Engineer: What surface does this minibinder cover?

Analyst: A largely hydrophobic patch of strands and an adjoining helix on an outer membrane protein beta-barrel domain-containing protein from Cytophagales. The structures and outcomes here are all computed predictions, with nothing measured in a lab.

Engineer: The target sequence is: MFLVINCLFQVESFGQEVDTLKNLSATKVDTLKADKKSAWKPVLYGLRVGVDLVYPVRRLINNDLEQYEITADLDLGRFMVVADYGIADYNLDHLSGSLMNISGSYFRVGGDVNFNIKDPRNFVMFVGLRYARAYYDSKFSYNYEDEFFGSVDQTDVDEGVNSRWFELNAGIKVGVLKNVFLGFTGRLAFLNRVNNASTNDAYRVPGYGINDGASWGFNYYVFYRIPFKQLQSNN

The 74-residue starting binder is: DKEIVKALMKILKKLYKESDYKDYKVVKIIYKIIKKLFKKLMKKSDDDDDDEVIKLYYLAVFSLPFFYHVVFPQ

Backbone model:
């Protein structure tokens, strides 16, 4: 609700630019079309490229969940286009003496709305949606006692497993230095669908989380912004 | 509100003390940085109504989920 209200307020702030469009009286047919488009005039301010900090720091403590992620957003003013890419290699001790390895990659694409009005180029408060896919292999190693052969080691392998899901994201991106941002992203991932899993369901899906209903996630990013001409001239 | 900031500082201290990883240098450094953020936020005066106080508040608040995910494996 509040995000819709903030978007409408930003559209009304573009009402000041409607007066500028009145100066284009030579194109009255285009004025009608411009009246539809004036609230959605995209301005390309910059490209932010960032890396996730949570999982590399956790690797210094524990290497069970190895994961690396890069992210990029294209700042279009009120809206941002976002793409994420990551790789993961999970080594999980899931049952008494059982091991599960999940390795693969994932991506997310989507869009965000920046609803901060005051200093929106250097303080972003956003909500958005993602479409995501993961591609991974799953190995489940265990040992059991066979009546005839004694202790037997077994490894079940699923190759070429894929998943897709959707996310609701919300967070902030705060300028802490010139063209350097720290960002927090909260994720609610849901509607995960797993394909080509024939032996075992993966316990943890790269980029999604634990494969048991909806999954909460959190990313902490550091970004560098490549400013484009309009942002450079205004600052 | 300073009461909220004090409560969050207590949560940070509890997370650090109850973690299995408090002896790791990287965990101690992150704890100290976050603690410094909260202390800086506590020092802001009632006249500080500009965007920098709001930015500092959100940086401090969101540092708790970051610390939680570093010290408690999922």
């Amino acid at each position: 609700m509040f995000l819709v209200i903030n978007c409408l307020f930003q559209v009304e702030s573009f009402g000041q630019e409607v007066d500028t469009l009145k100066n284009l009286s030579a194109t009255k047919v285009d004025t009608l079309k411009a009246d539809k488009k004036s609230a959605w005039k995209p301005v390309l301010y910059g490209l932010r490229v960032g890396v996730d900090l949570v999982y590399p720091v956790r690797r210094l403590i524990n290497n069970d969940l190895e994961q690396y992620e890069i992210t990029a957003d294209l700042d279009l003013g009120r809206f941002m286009v976002v793409a994420d890419y990551g790789i993961a290699d999970y080594n999980l001790d899931h049952l008494s003496g059982s091991l599960m390895n999940i390795s693969g990659s994932y991506f997310r694409v989507g869009g965000d709305v920046n609803f901060n009005i005051k200093d929106p180029r250097n303080f972003v408060m956003f909500v958005g949606l993602r479409y995501a896919r993961a591609y991974y292999d799953s190995k489940f190693s265990y040992n059991y006692e066979d009546e005839f052969f004694g202790s037997v080691d077994q490894t079940d392998v699923d190759e070429g497993v894929n998943s897709r899901w959707f996310e609701l994201n919300a967070g902030i991106k705060v300028g802490v230095l010139k063209n350097v941002f720290l960002g927090f992203t909260g994720r609610l991932a849901f509607l995960n669908r797993v394909n080509n899993a024939s032996t075992n369901d993966a316990y943890r899906v790269p980029g999604y989380g634990i494969n048991d209903g909806a999954s909460w996630g959190f990313n902490y990013y550091v970004f560098y912004r490549i400013p484009f001409k309009q942002l450079q001239s205004n600052n | 509100d300073k009461e909220i900031v004090k409560a969050l500082m207590k949560i940070l201290k509890k997370l650090y003390k109850e973690s299995d990883y408090k002896d790791y240098k990287v965990v101690k450094i992150i704890y100290k940085i976050i603690k410094k953020l909260f202390k800086k936020l506590m020092k802001k005066s009632d006249d500080d109504d500009d965007d920098e106080v709001i930015k500092l508040y959100y940086l401090a608040v969101f540092s708790l989920p970051f610390f939680y995910h570093v010290v408690f494996p999922q």

Binder K55, in helix 3, forms a salt bridge with target D119 and rests against F123 and V174. Is it true that K55R is predicted to bind more poorly?

Analyst: No, predicted binding is comparable. Arginine keeps the same partners, probably because it is also long and positively charged. The starting design remains the current lead.

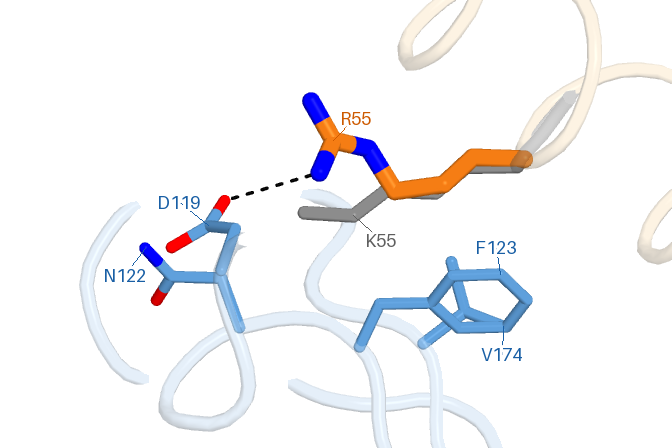
K55R with target D119, F123 and V174, the old binder overlaid on the new pose; the old side chain is gray, the new one orange and target residues blue. Dashes in these pictures mark polar contacts in a single prediction; the text goes by what most predictions agree on, which may be fewer bonds.

Engineer: Binder F62, also in helix 3, lies against target I172 and F184. Does F62Q improve binding?

Analyst: No, it is modelled as roughly neutral and is not kept. Glutamine touches I172 and hydrogen-bonds to target Y220 and the backbone of L182 and F184, which may offset losing the ring.

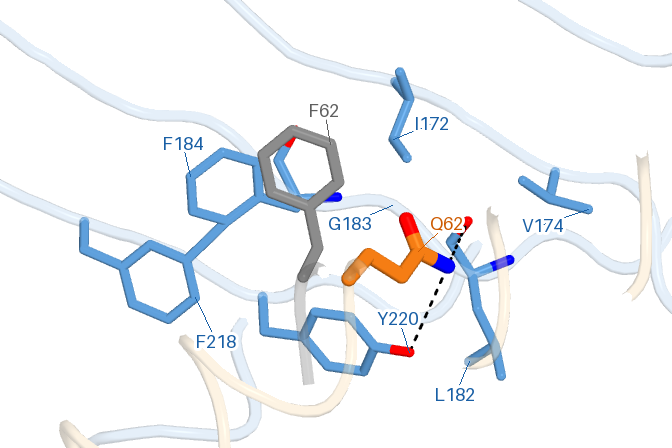
F62Q among target I172, L182, F184 and Y220.

Engineer: Binder loop residue Y24 leans on target I61. Does Y24I leave binding unchanged?

Analyst: Yes, essentially unchanged in the prediction. Isoleucine only grazes I61, suggesting that this particular contact contributes little. Y24 stays.

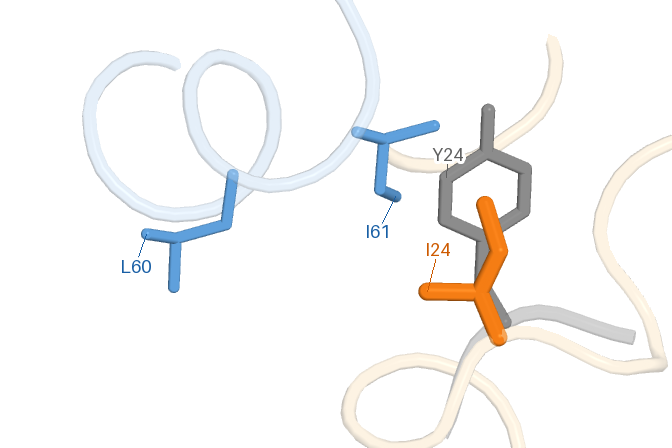
Y24I beside target L60 and I61.

Engineer: In helix 3, binder Y58 contacts target F123 and M125, while P65 hardly reaches F218. Is the Y58F+P65M variant going to bind worse?

Analyst: No, it is predicted to bind far better and becomes the current lead. The pose shifts: F58 meets target I172, V174, V176 and L182, while M65 lies against F184 and Y220, with a backbone hydrogen bond to Y220. Binder K55 loses its salt bridge. Dropping a hydroxyl may suit these greasy strands, and replacing proline may relax the helix, but neither mutation can be credited alone.

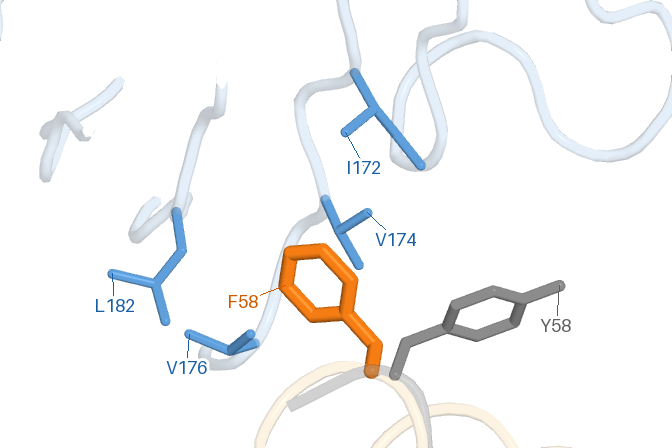
Y58F with target I172, V174, V176 and L182, the old binder overlaid on the new pose.

Engineer: Further along that helix, binder H69 touches target F218 and Y220, hydrogen-bonding to the latter. Will the target be bound less tightly after H69E?

Analyst: Yes, far less tightly in the prediction, so H69 stays. The pose moves, and glutamate makes a salt bridge and a backbone hydrogen bond with target R58. These apparently cannot replace the contacts with the two aromatic rings.

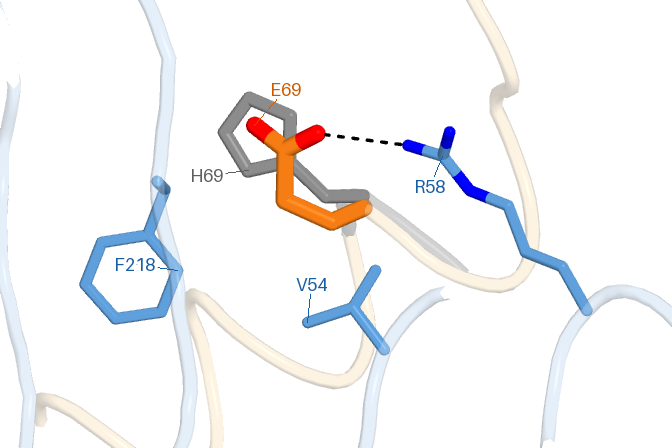
H69E with target V54, R58 and F218, the old binder overlaid on the new pose.

Engineer: Binder F62 now covers target L182, G183, F184 and Y220. Does F62D weaken binding?

Analyst: Yes, computed binding falls sharply, and the variant is dropped. Aspartate contacts target I172, G183, F184 and Y220 and hydrogen-bonds to the F184 backbone. Burying a charge in such nonpolar surroundings probably costs more than that bond returns.

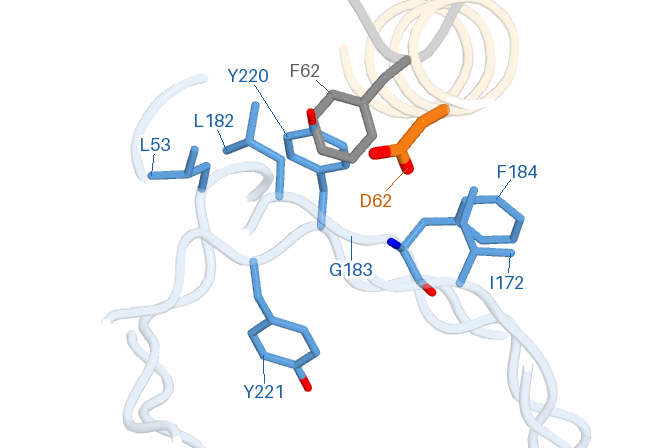
F62D among target I172, G183, F184 and Y220.

Engineer: Binder V27, in helix 2, brushes target I61, and F66, in helix 3, sits against L53, V54, V57 and Y220. A colleague thinks V27M+F66L binds more poorly than the current lead. Do you agree?

Analyst: No, expected binding is comparable, and neither mutation is kept. M27 settles against I61, while L66 retains all those partners except V57. Leucine may be an adequate hydrophobic substitute, or the two effects may cancel.

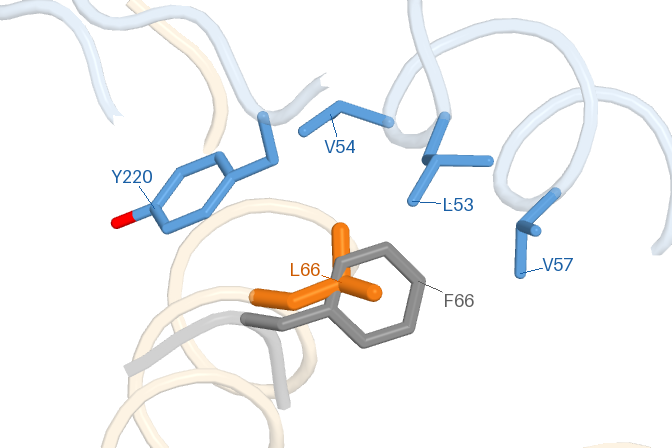
F66L with target L53, V54, V57 and Y220.

Engineer: With binder F62 still over target L182, G183, F184 and Y220, does F62Q improve binding in the current lead?

Analyst: No, here it makes predicted binding worse, so F62 stays. Glutamine again hydrogen-bonds to the backbone of target L182 and F184, but lacks its earlier bond to Y220, and binder F58 loses V174, V176 and L182. Whether polar bonds can make up for the ring seems to depend on the surrounding pose.

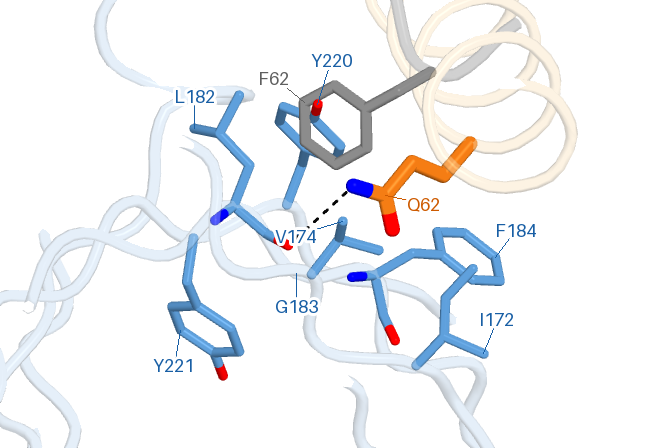
F62Q with target I172, L182, G183, F184 and Y220.

Engineer: Binder Y21, in a loop, touches target I61, and L59, in helix 3, touches V176. Does Y21R+L59M leave binding unchanged?

Analyst: No, modelled binding goes down, and the pair is set aside. Both new side chains keep those partners, although binder F58 loses V176. The contacts do not clearly explain the drop or show which mutation causes it.

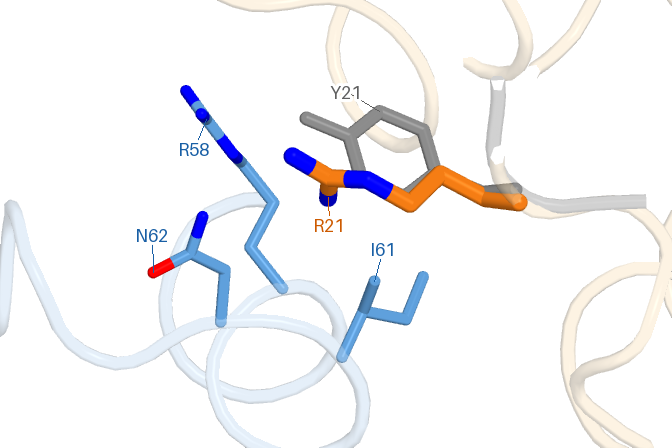
Y21R near target R58, I61 and N62.

Engineer: Binder S63, in helix 3, has no consistent contact with the target. Is the S63H variant going to bind worse?

Analyst: No, it is predicted to bind better and becomes the current lead. Histidine reaches target F184 and Y220 and hydrogen-bonds to Y220, plausibly filling space that serine leaves empty. The pose also shifts: binder D51 gains a salt bridge to target K118 and K55 meets F123 and V174, while F58 leaves I172, V174 and V176.

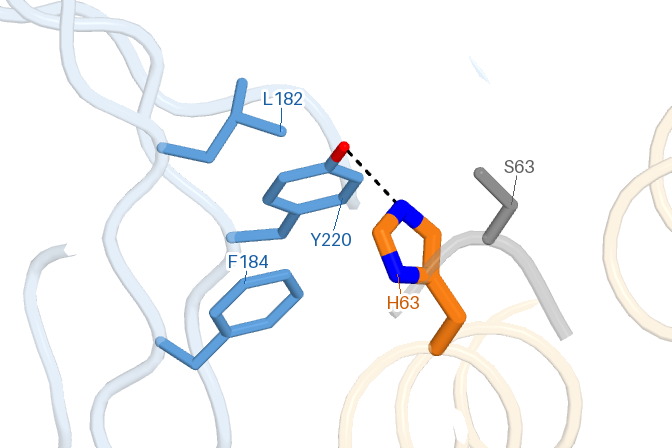
S63H with target L182, F184 and Y220.

Engineer: Binder V71, late in helix 3, only skims target I61. Will the target be bound less tightly after V71L?

Analyst: No, more tightly according to the prediction, making this the current lead. Leucine itself just grazes target R58 and I61, but neighbouring binder V70 gains packing against V54 and R58. The benefit may therefore be indirect, through how this end of the helix sits.

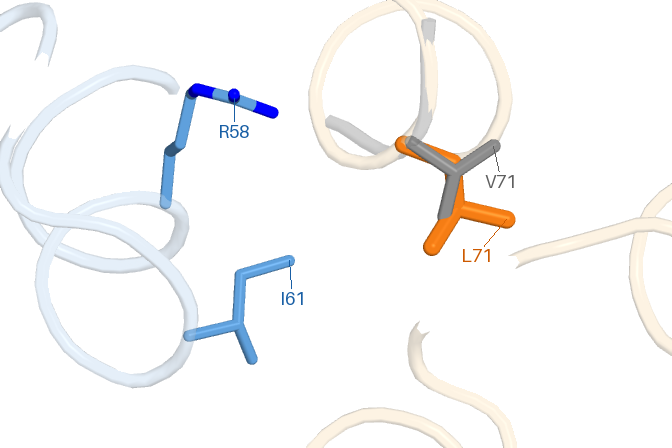
V71L beside target R58 and I61.

Engineer: Binder I11 and K17, in helix 1, make no lasting target contact. Does I11T+K17E weaken binding?

Analyst: No, predicted binding looks unaffected, presumably because neither replacement engages the target either. The pair is not carried forward.

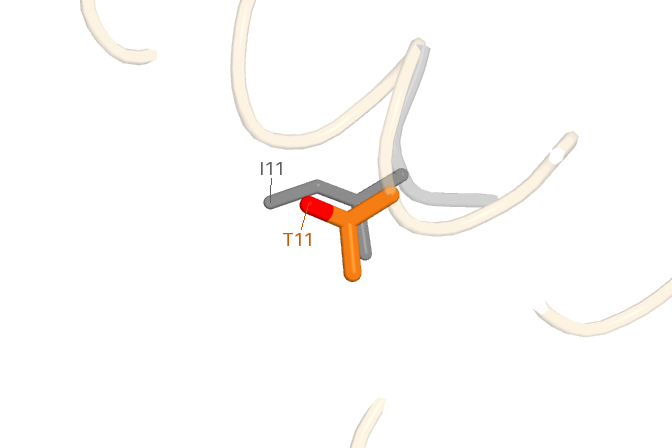
I11T, with no target residue close enough to be drawn.

Engineer: Binder F62 now contacts target I172, F184 and F218. Binder V70 sits against V54, V57 and R58, with a backbone hydrogen bond to R58. Is it true that F62L+V70I binds more poorly?

Analyst: Yes, that is the prediction, so the current lead stands. L62 no longer reaches F218, and I70 keeps its packing but loses the hydrogen bond. Binder Y21 and P73 also lose packing against target N62 and L65, respectively. Either less reach at 62 or extra bulk at 70 could be responsible.

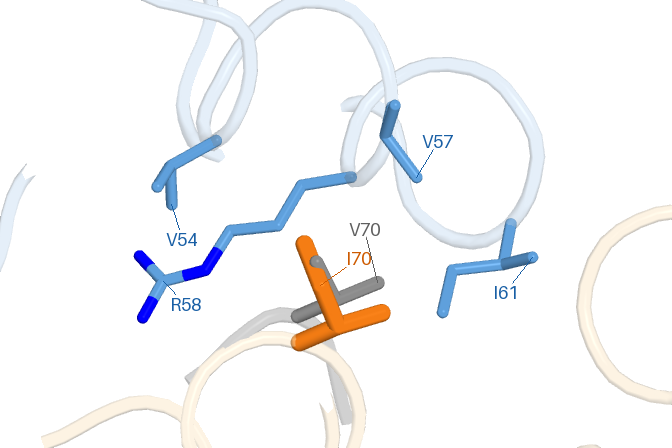
V70I with target V54, V57, R58 and I61.

Engineer: Binder F66 spans target V54 and V57 on the helix and F218 and Y220 on a strand. Does F66I improve binding?

Analyst: No, it makes predicted binding far worse and is not kept. Isoleucine touches only target F184 and Y220, and binder Y21 and V70 lose N62 and V54, respectively. Since leucine is tolerated alongside V27M in an earlier pose, the trouble may be isoleucine's branching near the backbone, which could stop it bridging helix and strand.

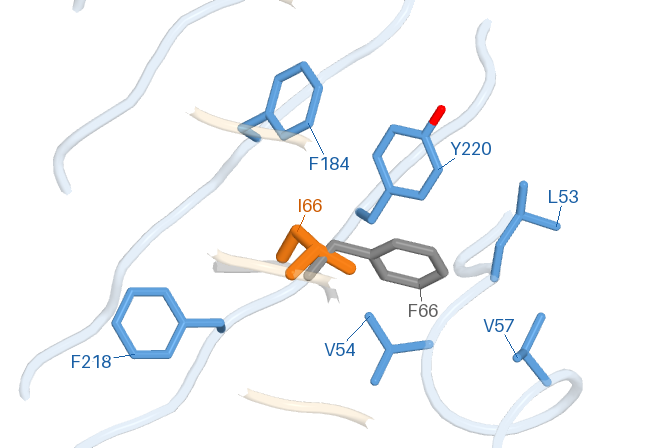
F66I among target V54, V57, F184, F218 and Y220.

Engineer: Binder F62 rests on target I172, F184 and F218. Does F62W leave binding unchanged?

Analyst: Yes, computed binding is about the same, and F62 stays. Tryptophan keeps those partners and adds target G171, so there seems to be room for a larger ring but little reward.

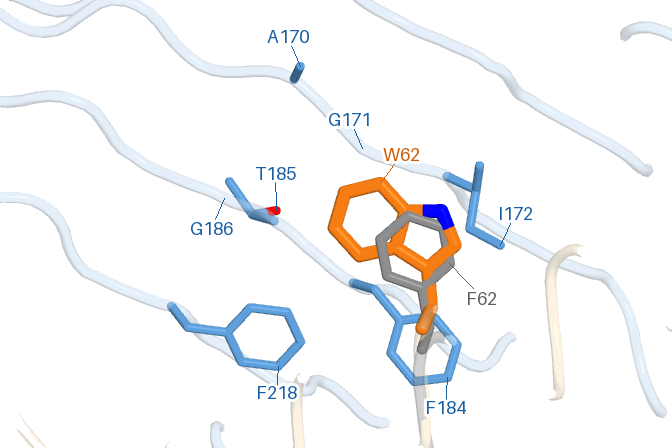
F62W with target G171, I172, F184 and F218.

Engineer: Which design comes out best overall?

Analyst: The one carrying Y58F+S63H+P65M+V71L, which has a confidently modelled interface and is predicted to bind far better than the start. Its sequence is: DKEIVKALMKILKKLYKESDYKDYKVVKIIYKIIKKLFKKLMKKSDDDDDDEVIKLYFLAVFHLMFFYHVLFPQ

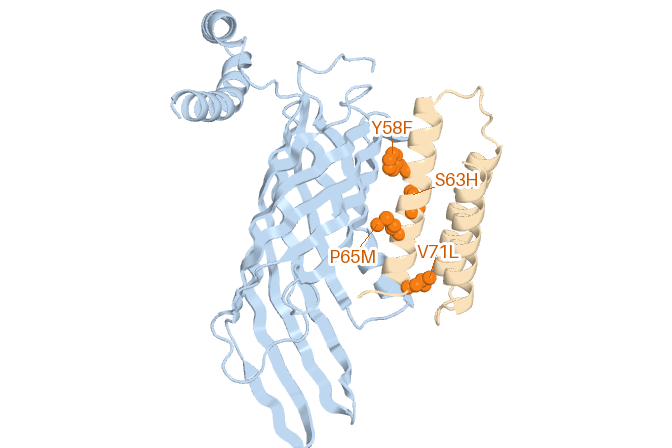
The whole final complex, with the target pale blue, the binder pale orange and side chains that differ from the start as orange spheres.

Engineer: What does this target want from a binder?

Analyst: The predictions favor a mostly hydrophobic helix 3 lying across target I172, F184, F218 and Y220 and reaching V54, V57 and R58. On the binder, they favor an aromatic ring at 62, a hydrophobic side chain at 66 that spans helix and strand, and histidines at 63 and 69 against the target's aromatics. Phenylalanine at 58 and methionine at 65 are favored as a pair, as is leucine at 71 beside the retained V70.

They disfavor acidic residues at 62 or 69, isoleucine at 66, and glutamine at 62 once Y58F+P65M is present, along with the pairs Y21R+L59M and F62L+V70I. The mutations at 11, 17, 24 and 55 make little difference. On this surface, a new salt bridge or hydrogen bond is not expected to improve binding when it comes at the cost of aromatic packing.